# Interface mutations in a minibinder against a DUF4279 domain-containing protein

Target, a DUF4279 domain-containing protein from unclassified Candidatus Rokubacteria: MERYTLDLLIDHPDMSPDTITRRLGLAPQYSWARGEPRRTPAGTRLGGVRRETMWRHVIRKKGRRNFFGGLREFVTRLRRKRDFLAQLTSGGGRVTLIVNLPGDVNMGDVLEPQTLRLLSELGMELGVEVFPKMR

Starting binder: MTKEEVEKKIDKLMEIFKDDPEAQKALKLLKKGKFKLEAFVILVDIIVKRRLFGPAYDDLEIIEKYFKKNQ

Predicted structure:
Amino acid sequence: MERYTLDLLIDHPDMSPDTITRRLGLAPQYSWARGEPRRTPAGTRLGGVRRETMWRHVIRKKGRRNFFGGLREFVTRLRRKRDFLAQLTSGGGRVTLIVNLPGDVNMGDVLEPQTLRLLSELGMELGVEVFPKMR
Amino acid sequence: MTKEEVEKKIDKLMEIFKDDPEAQKALKLLKKGKFKLEAFVILVDIIVKRRLFGPAYDDLEIIEKYFKKNQ
């Protein structure tokens, strides 16, 4: 069954990914620290070093509709981390919430003003990405 | 994971990156059925720059693990 996902993506010039994990209480699916050797997702060295910290947490959602409602629920929970999120952005970090949608079904939703205010309040960017379904 | 399933994931990535000739070259190398570090350097850089860490990064991990296990 087709589902959507939410990615919480954080980039930061120097904060460690372990600090992000601890302060948010969320385990990342992928992360690296600034200065770590570059690797493929499966761990093969690519040469060079990571230019900044990256941290990505993935939330898999059931159903295909109400994805902005699911986003609002998650962002509402992040309000308790407002001060840390402000620390991230004031320190030069970027905090992005990405909605990943399947591209082979009708997907539509309405982004309500209160959700927009929450994103703005927390300094969060919103991304929406539609992925094609292959055969 | 079967060869057909891996090829399907590569085809999905080719559609995602259809407007990127460098990505197309890299993905075509992977379709030959062998691990090519050159391809992964290109693809990882594109994904990170575009901030596509979800499905594309997941698929790339699966493809790499398949080739390492079956090479």

All complexes are modeled, and the binding outcomes drawn from them are predictions, not measurements.

## The binder's central loop and helix 3

Step 1 mutates the binder with Phe35→Leu, Val48→Leu and Arg51→Met. Phe35 grazes target Thr44, Val48 rests on target Trp32, and Arg51 forms salt bridges with target Asp11 and Glu125 and a hydrogen bond with Thr96. Predicted affinity is lower, so the starting design remains the incumbent, the best so far. Met51 meets target Phe131 instead and Leu48 leaves the tryptophan; the lost polar bonds plausibly contribute.

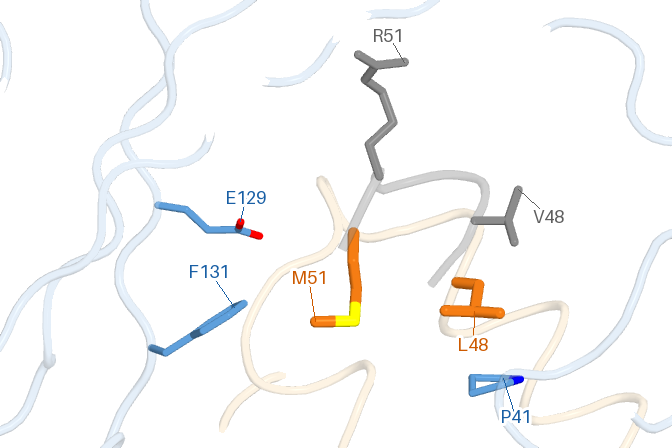
Arg51→Met and Val48→Leu near target Pro41, Glu129 and Phe131, with the old binder overlaid on the new pose (old side chains gray, new orange, target blue). In every panel, a dashed line is a polar contact in that particular model; the discussion ignores those that don't recur across predictions.

Step 2 combines Leu52→Lys and Asp58→Glu. Leu52 lies against target Glu129, while Asp58 pairs with target Arg56 and Arg60. Put simply, the binder is predicted to stick more tightly, and both mutations are kept. Lys52 forms a salt bridge with Glu129, probably suiting that acid better than leucine does, and Glu58 retains both arginine partners.

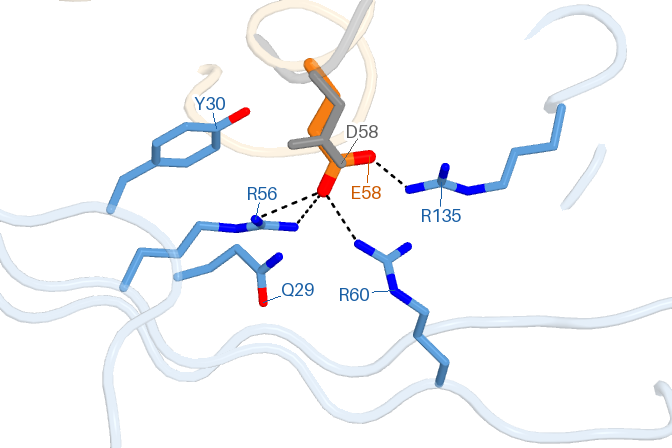
Asp58→Glu beside target Tyr30, Arg56 and Arg60.

Step 3 introduces Arg51→Tyr at the salt-bridging arginine and Pro55→Tyr at a proline touching target Asn100, Phe131 and Met134. So mutated, the binder is expected to bind far less strongly than the incumbent. Tyr51 meets target Ile98 and Tyr55 keeps only Phe131. Binder positions 51 and 52 both lose their salt bridges, a likely cost.

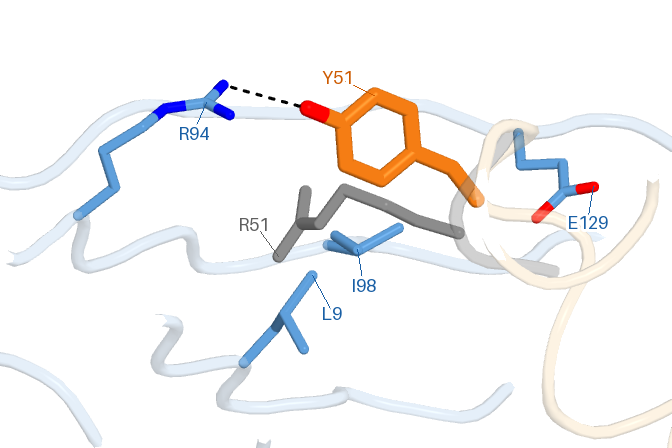
Arg51→Tyr, overlaid near target Leu9, Arg94, Ile98 and Glu129.

Step 4 tries Val44→Glu, Val48→Asp and Gly54→Tyr. The valines contact target Leu46 and Trp32 respectively, and Gly54 skims target Asp7 and Arg56. Relative to the incumbent, modeled binding deteriorates. Asp48 pairs with target Arg50, but Glu44 puts a charge against leucine, and Tyr54, against target Leu9 and Arg56, may crowd the binder loop.

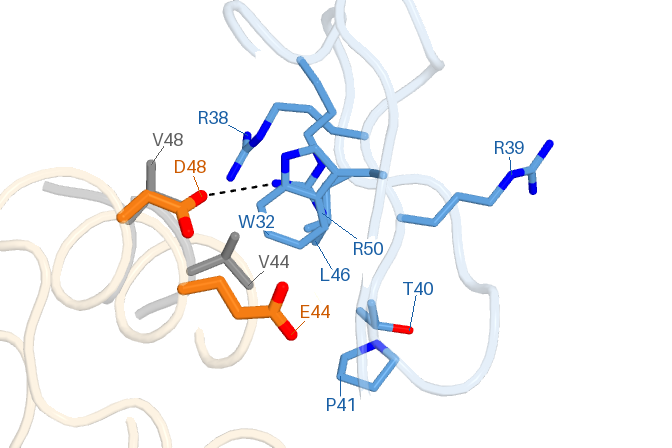
Val44→Glu and Val48→Asp near target Trp32, Leu46 and Arg50.

Step 5 makes Val41→Ser and Val48→Glu. Val41 brushes target Arg38 and Leu46, and Val48 sits on target Trp32. The prediction is a gain, and both mutations enter the incumbent. Ser41 makes little contact, whereas Glu48 bridges target Arg38 and Arg50. Its extra length may let it reach both, where aspartate reaches only Arg50.

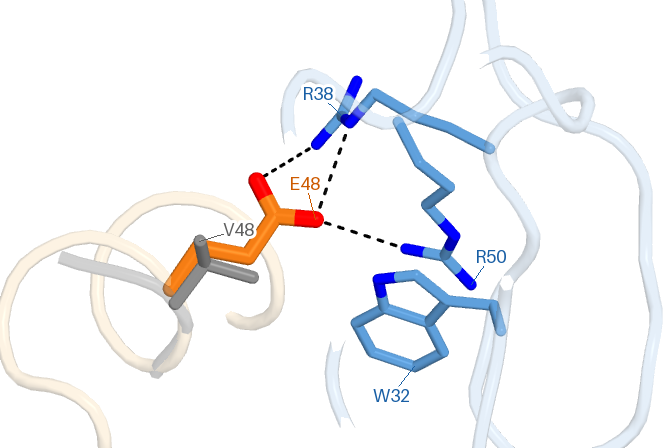
Val48→Glu with target Trp32, Arg38 and Arg50.

Step 6 couples Arg51→Trp in the loop with Glu61→Leu, replacing a helix 4 acid hydrogen-bonded to target Tyr30. The computed effect on binding is strongly unfavorable. Trp51 contacts target Ile98 and Gly127, and Leu61 target Pro41 and Ala42, but this packing apparently cannot replace the polar bonds.

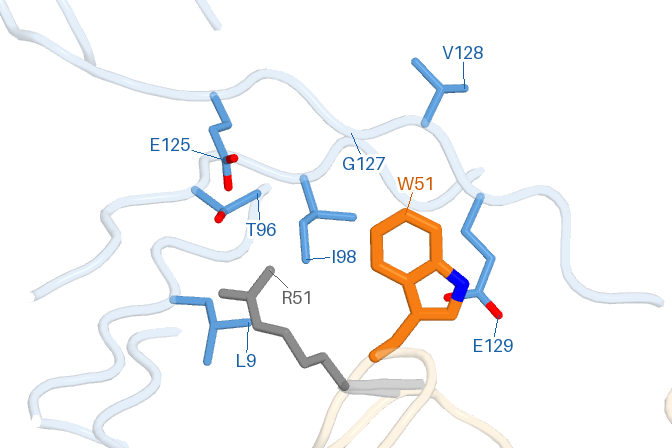
Arg51→Trp among target Ile98, Glu125 and Gly127.

## Helix 4 and the surrounding contacts

Step 7 applies Ile16→Lys, Gly54→Asp and Lys68→Tyr. Ile16, in helix 1, covers target Phe131 and Pro132; Gly54 lies near target Asp7; and Lys68 hydrogen-bonds to target Thr44. Predicted affinity is far lower than the incumbent's. No reliable complex emerges, so contacts cannot explain the drop, although charging a hydrophobic contact could contribute.

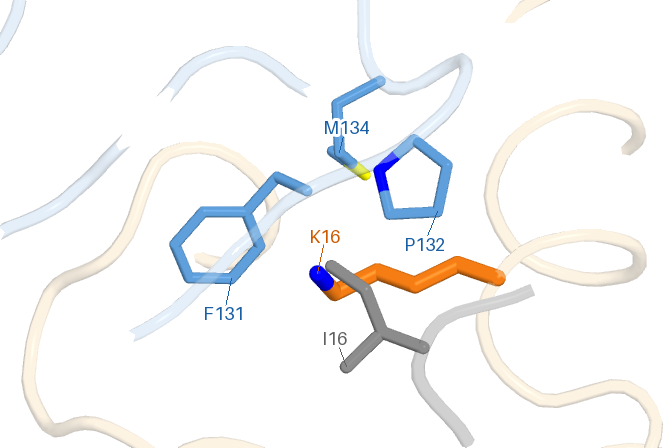
Ile16→Lys beside target Phe131, Pro132 and Met134.

Step 8 tests Glu58→Ala and Leu60→Ile. Glu58 pairs with target Arg56 and Arg60, and binder Leu60 touches target Pro41. The binder is predicted to hold less tightly. Ile60 preserves the proline contact while Ala58 only grazes target Tyr30, making the missing salt bridges the likelier cause.

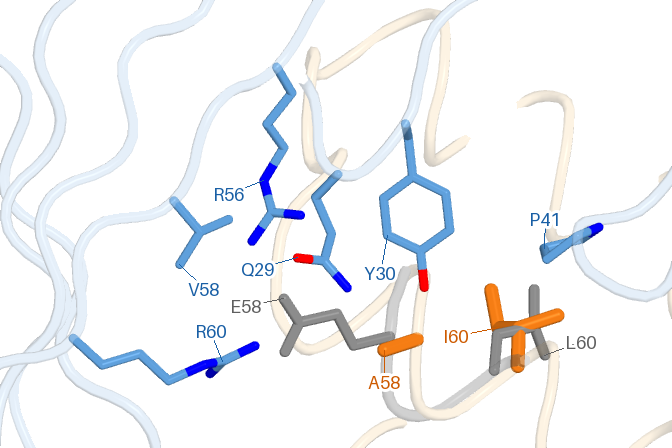
Glu58→Ala and Leu60→Ile near target Pro41, Arg56 and Arg60.

Step 9 brings Glu48→Arg and Glu61→Asp. Glu48 bridges target Arg38 and Arg50, and Glu61 bonds to target Tyr30. This variant is expected to bind less strongly. Asp61 keeps the hydrogen bond, but Arg48 finds no stable partner, presumably repelled by the target's arginines.

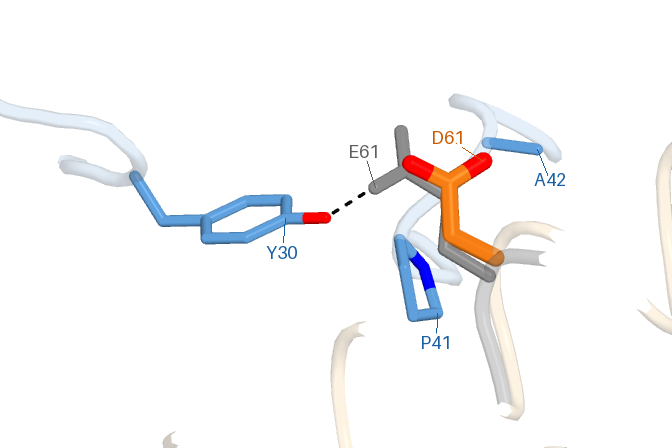
Glu61→Asp with target Tyr30, Pro41 and Ala42.

Step 10 combines Asp45→Ser, Tyr57→Ile and Leu60→His. Asp45 pairs with target Arg38, Tyr57 lies against target Tyr30, Trp32 and Pro41, and binder Leu60 shares that proline. Modeled binding deteriorates sharply. The binder cannot be placed with confidence, so blaming lost charge pairing or packing is speculative.

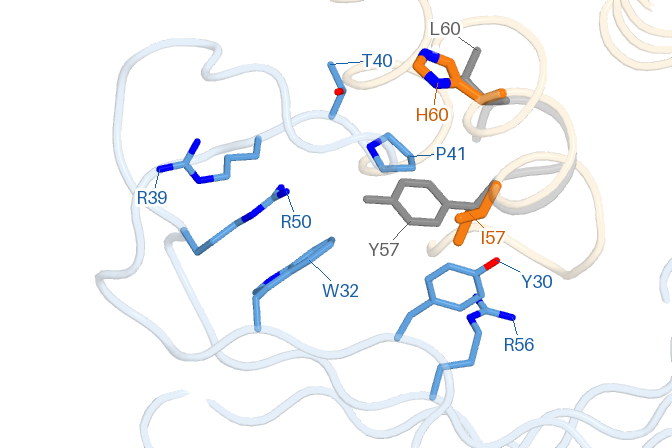
Tyr57→Ile and Leu60→His near target Tyr30, Trp32 and Pro41.

Step 11 makes Val44→Thr and Glu64→Pro. Val44 touches target Leu46, and Glu64 hydrogen-bonds to target Thr40, Thr44 and the Ala42 backbone. The prediction is a large loss. There is no dependable pose to inspect, but proline cannot supply those bonds and may distort helix 4.

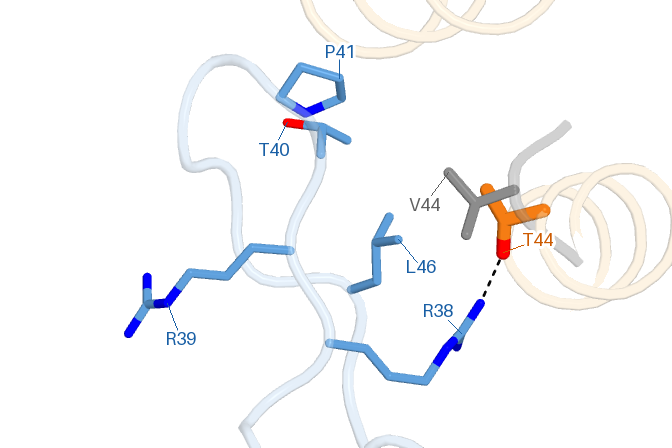
Val44→Thr beside target Thr40, Pro41 and Leu46.

Step 12 introduces Arg51→Ala and Glu58→Phe. Arg51 pairs with target Asp11 and Glu125, and Glu58 with target Arg56 and Arg60. The computed effect is strongly unfavorable. Ala51 scarcely reaches the target, and Phe58 lies on target Tyr30 and Val58. Removing both sets of salt bridges probably outweighs that packing.

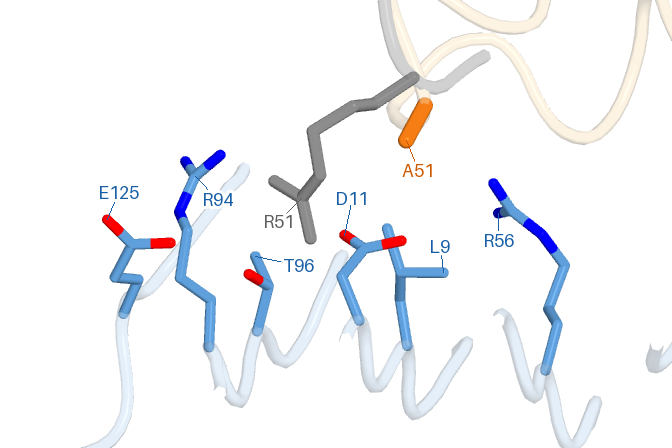
Arg51→Ala near target Asp11, Thr96 and Glu125.

## Packing against the target's strands and loop

Step 13 tries Glu15→Leu and Phe53→Leu. Glu15 touches target Pro132, while Phe53 nestles among target Leu9, Trp32 and Met54. Predicted affinity is far lower than the incumbent's. Leu15 still touches the proline, but Leu53 has no lasting contact, suggesting that this hydrophobic patch needs the larger ring.

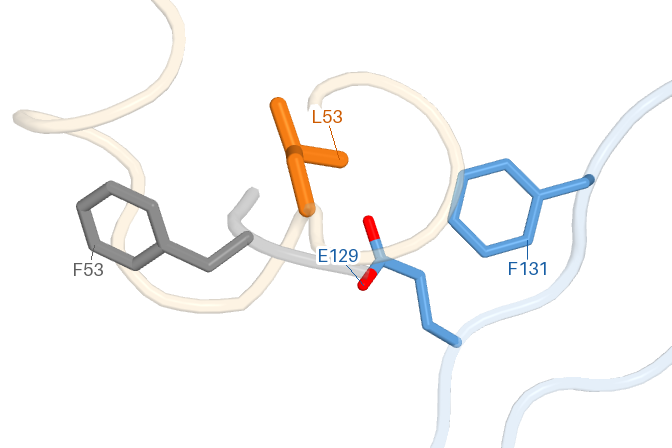
Phe53→Leu, overlaid near target Glu129 and Phe131.

Step 14 applies Tyr57→His and Lys68→Phe. Tyr57 contacts target Tyr30, Trp32 and Pro41, and Lys68 bonds to target Thr44. The modeled binder sticks less tightly. His57 misses the tryptophan and Phe68 cannot make the hydrogen bond; either loss could matter.

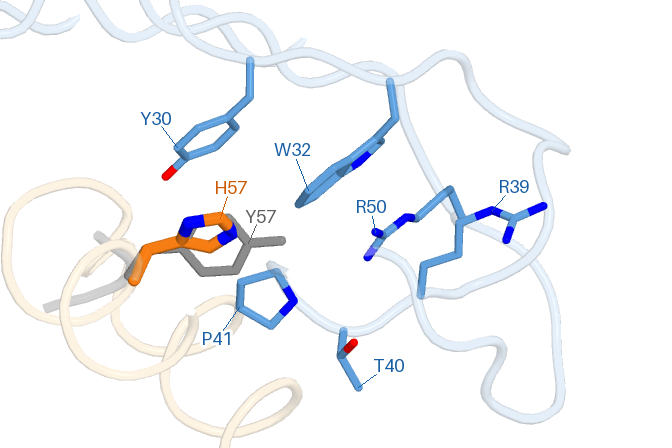
Tyr57→His with target Tyr30, Trp32 and Pro41.

Step 15 alters helix 3 with Lys36→Pro, Leu37→Tyr and Ile47→Met. Only Leu37 steadily contacts the target, at Thr44 and Leu46. The variant is expected to bind more strongly and becomes the incumbent. Tyr37 keeps the same partners and binder Val44 gains target Thr40, although binder Arg51 loses target Glu125. The contacts do not clearly explain the gain.

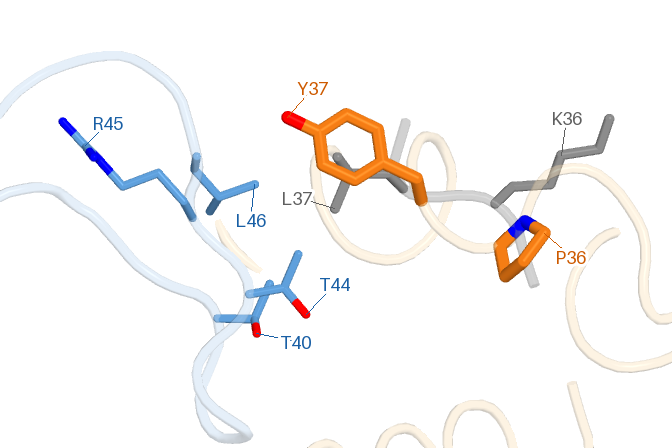
Leu37→Tyr and Lys36→Pro near target Thr44, Arg45 and Leu46.

Step 16 pairs Val44→His with Gly54→Arg. Val44 rests on target Thr40 and Leu46, and Gly54 skims target Asp7 and Arg56. Relative to the incumbent, predicted binding deteriorates sharply. His44 adds target Pro41, and Arg54 pairs with target Asp7 but approaches the positive target Arg56 and Arg60. Binder Phe53 loses target Leu9 and Trp32, suggesting that bulk at position 54 displaces the loop.

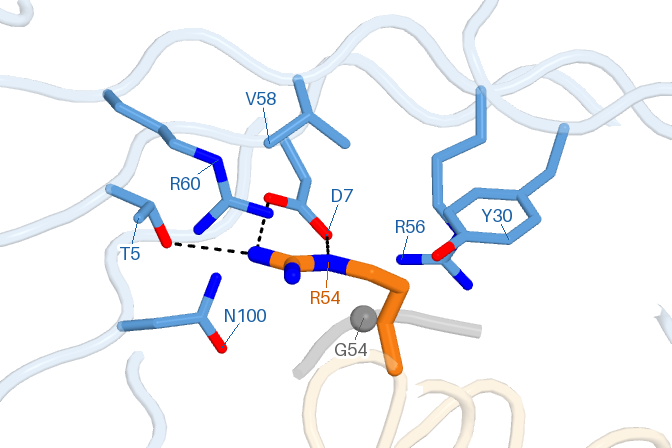
Gly54→Arg among target Thr5, Asp7, Arg56 and Arg60.

## The whole interface

The best design carries Lys36→Pro, Leu37→Tyr, Val41→Ser, Ile47→Met, Val48→Glu, Leu52→Lys and Asp58→Glu, and is predicted to bind far better than the start.

Final binder: MTKEEVEKKIDKLMEIFKDDPEAQKALKLLKKGKFPYEAFSILVDIMEKRRKFGPAYEDLEIIEKYFKKNQ

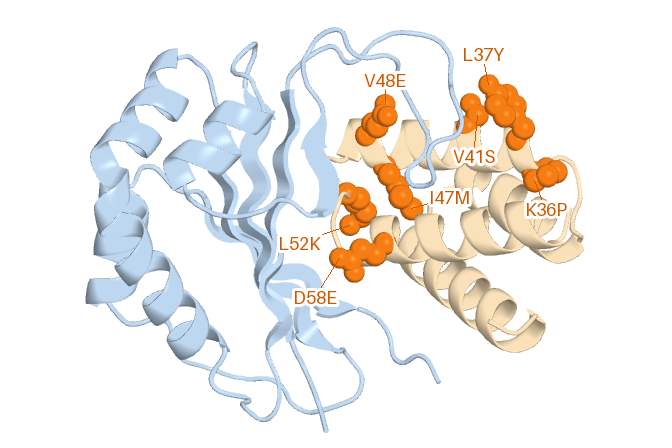
The final complex, with the target pale blue, the binder pale orange and mutated side chains as orange spheres.

Because every step combines mutations, individual preferences are inferences. The predictions favor complementary charges: binder Asp45 and Glu48 at the target's Arg38 and Arg50 patch, Arg51 at target Asp11, Lys52 at target Glu129, and Glu58 at target Arg56 and Arg60. They also favor aromatic binder residues, with Phe53 on target Leu9, Trp32 and Met54 and Tyr57 on target Tyr30 and Pro41. Binder Ile16, Tyr37 and Val44 add packing, while Glu61, Glu64 and Lys68 supply hydrogen bonds.

The predictions disfavor trading the binder's polar anchors for hydrophobic residues, reversing the charge at position 48, enlarging Gly54, making Val44 polar or placing proline at position 64.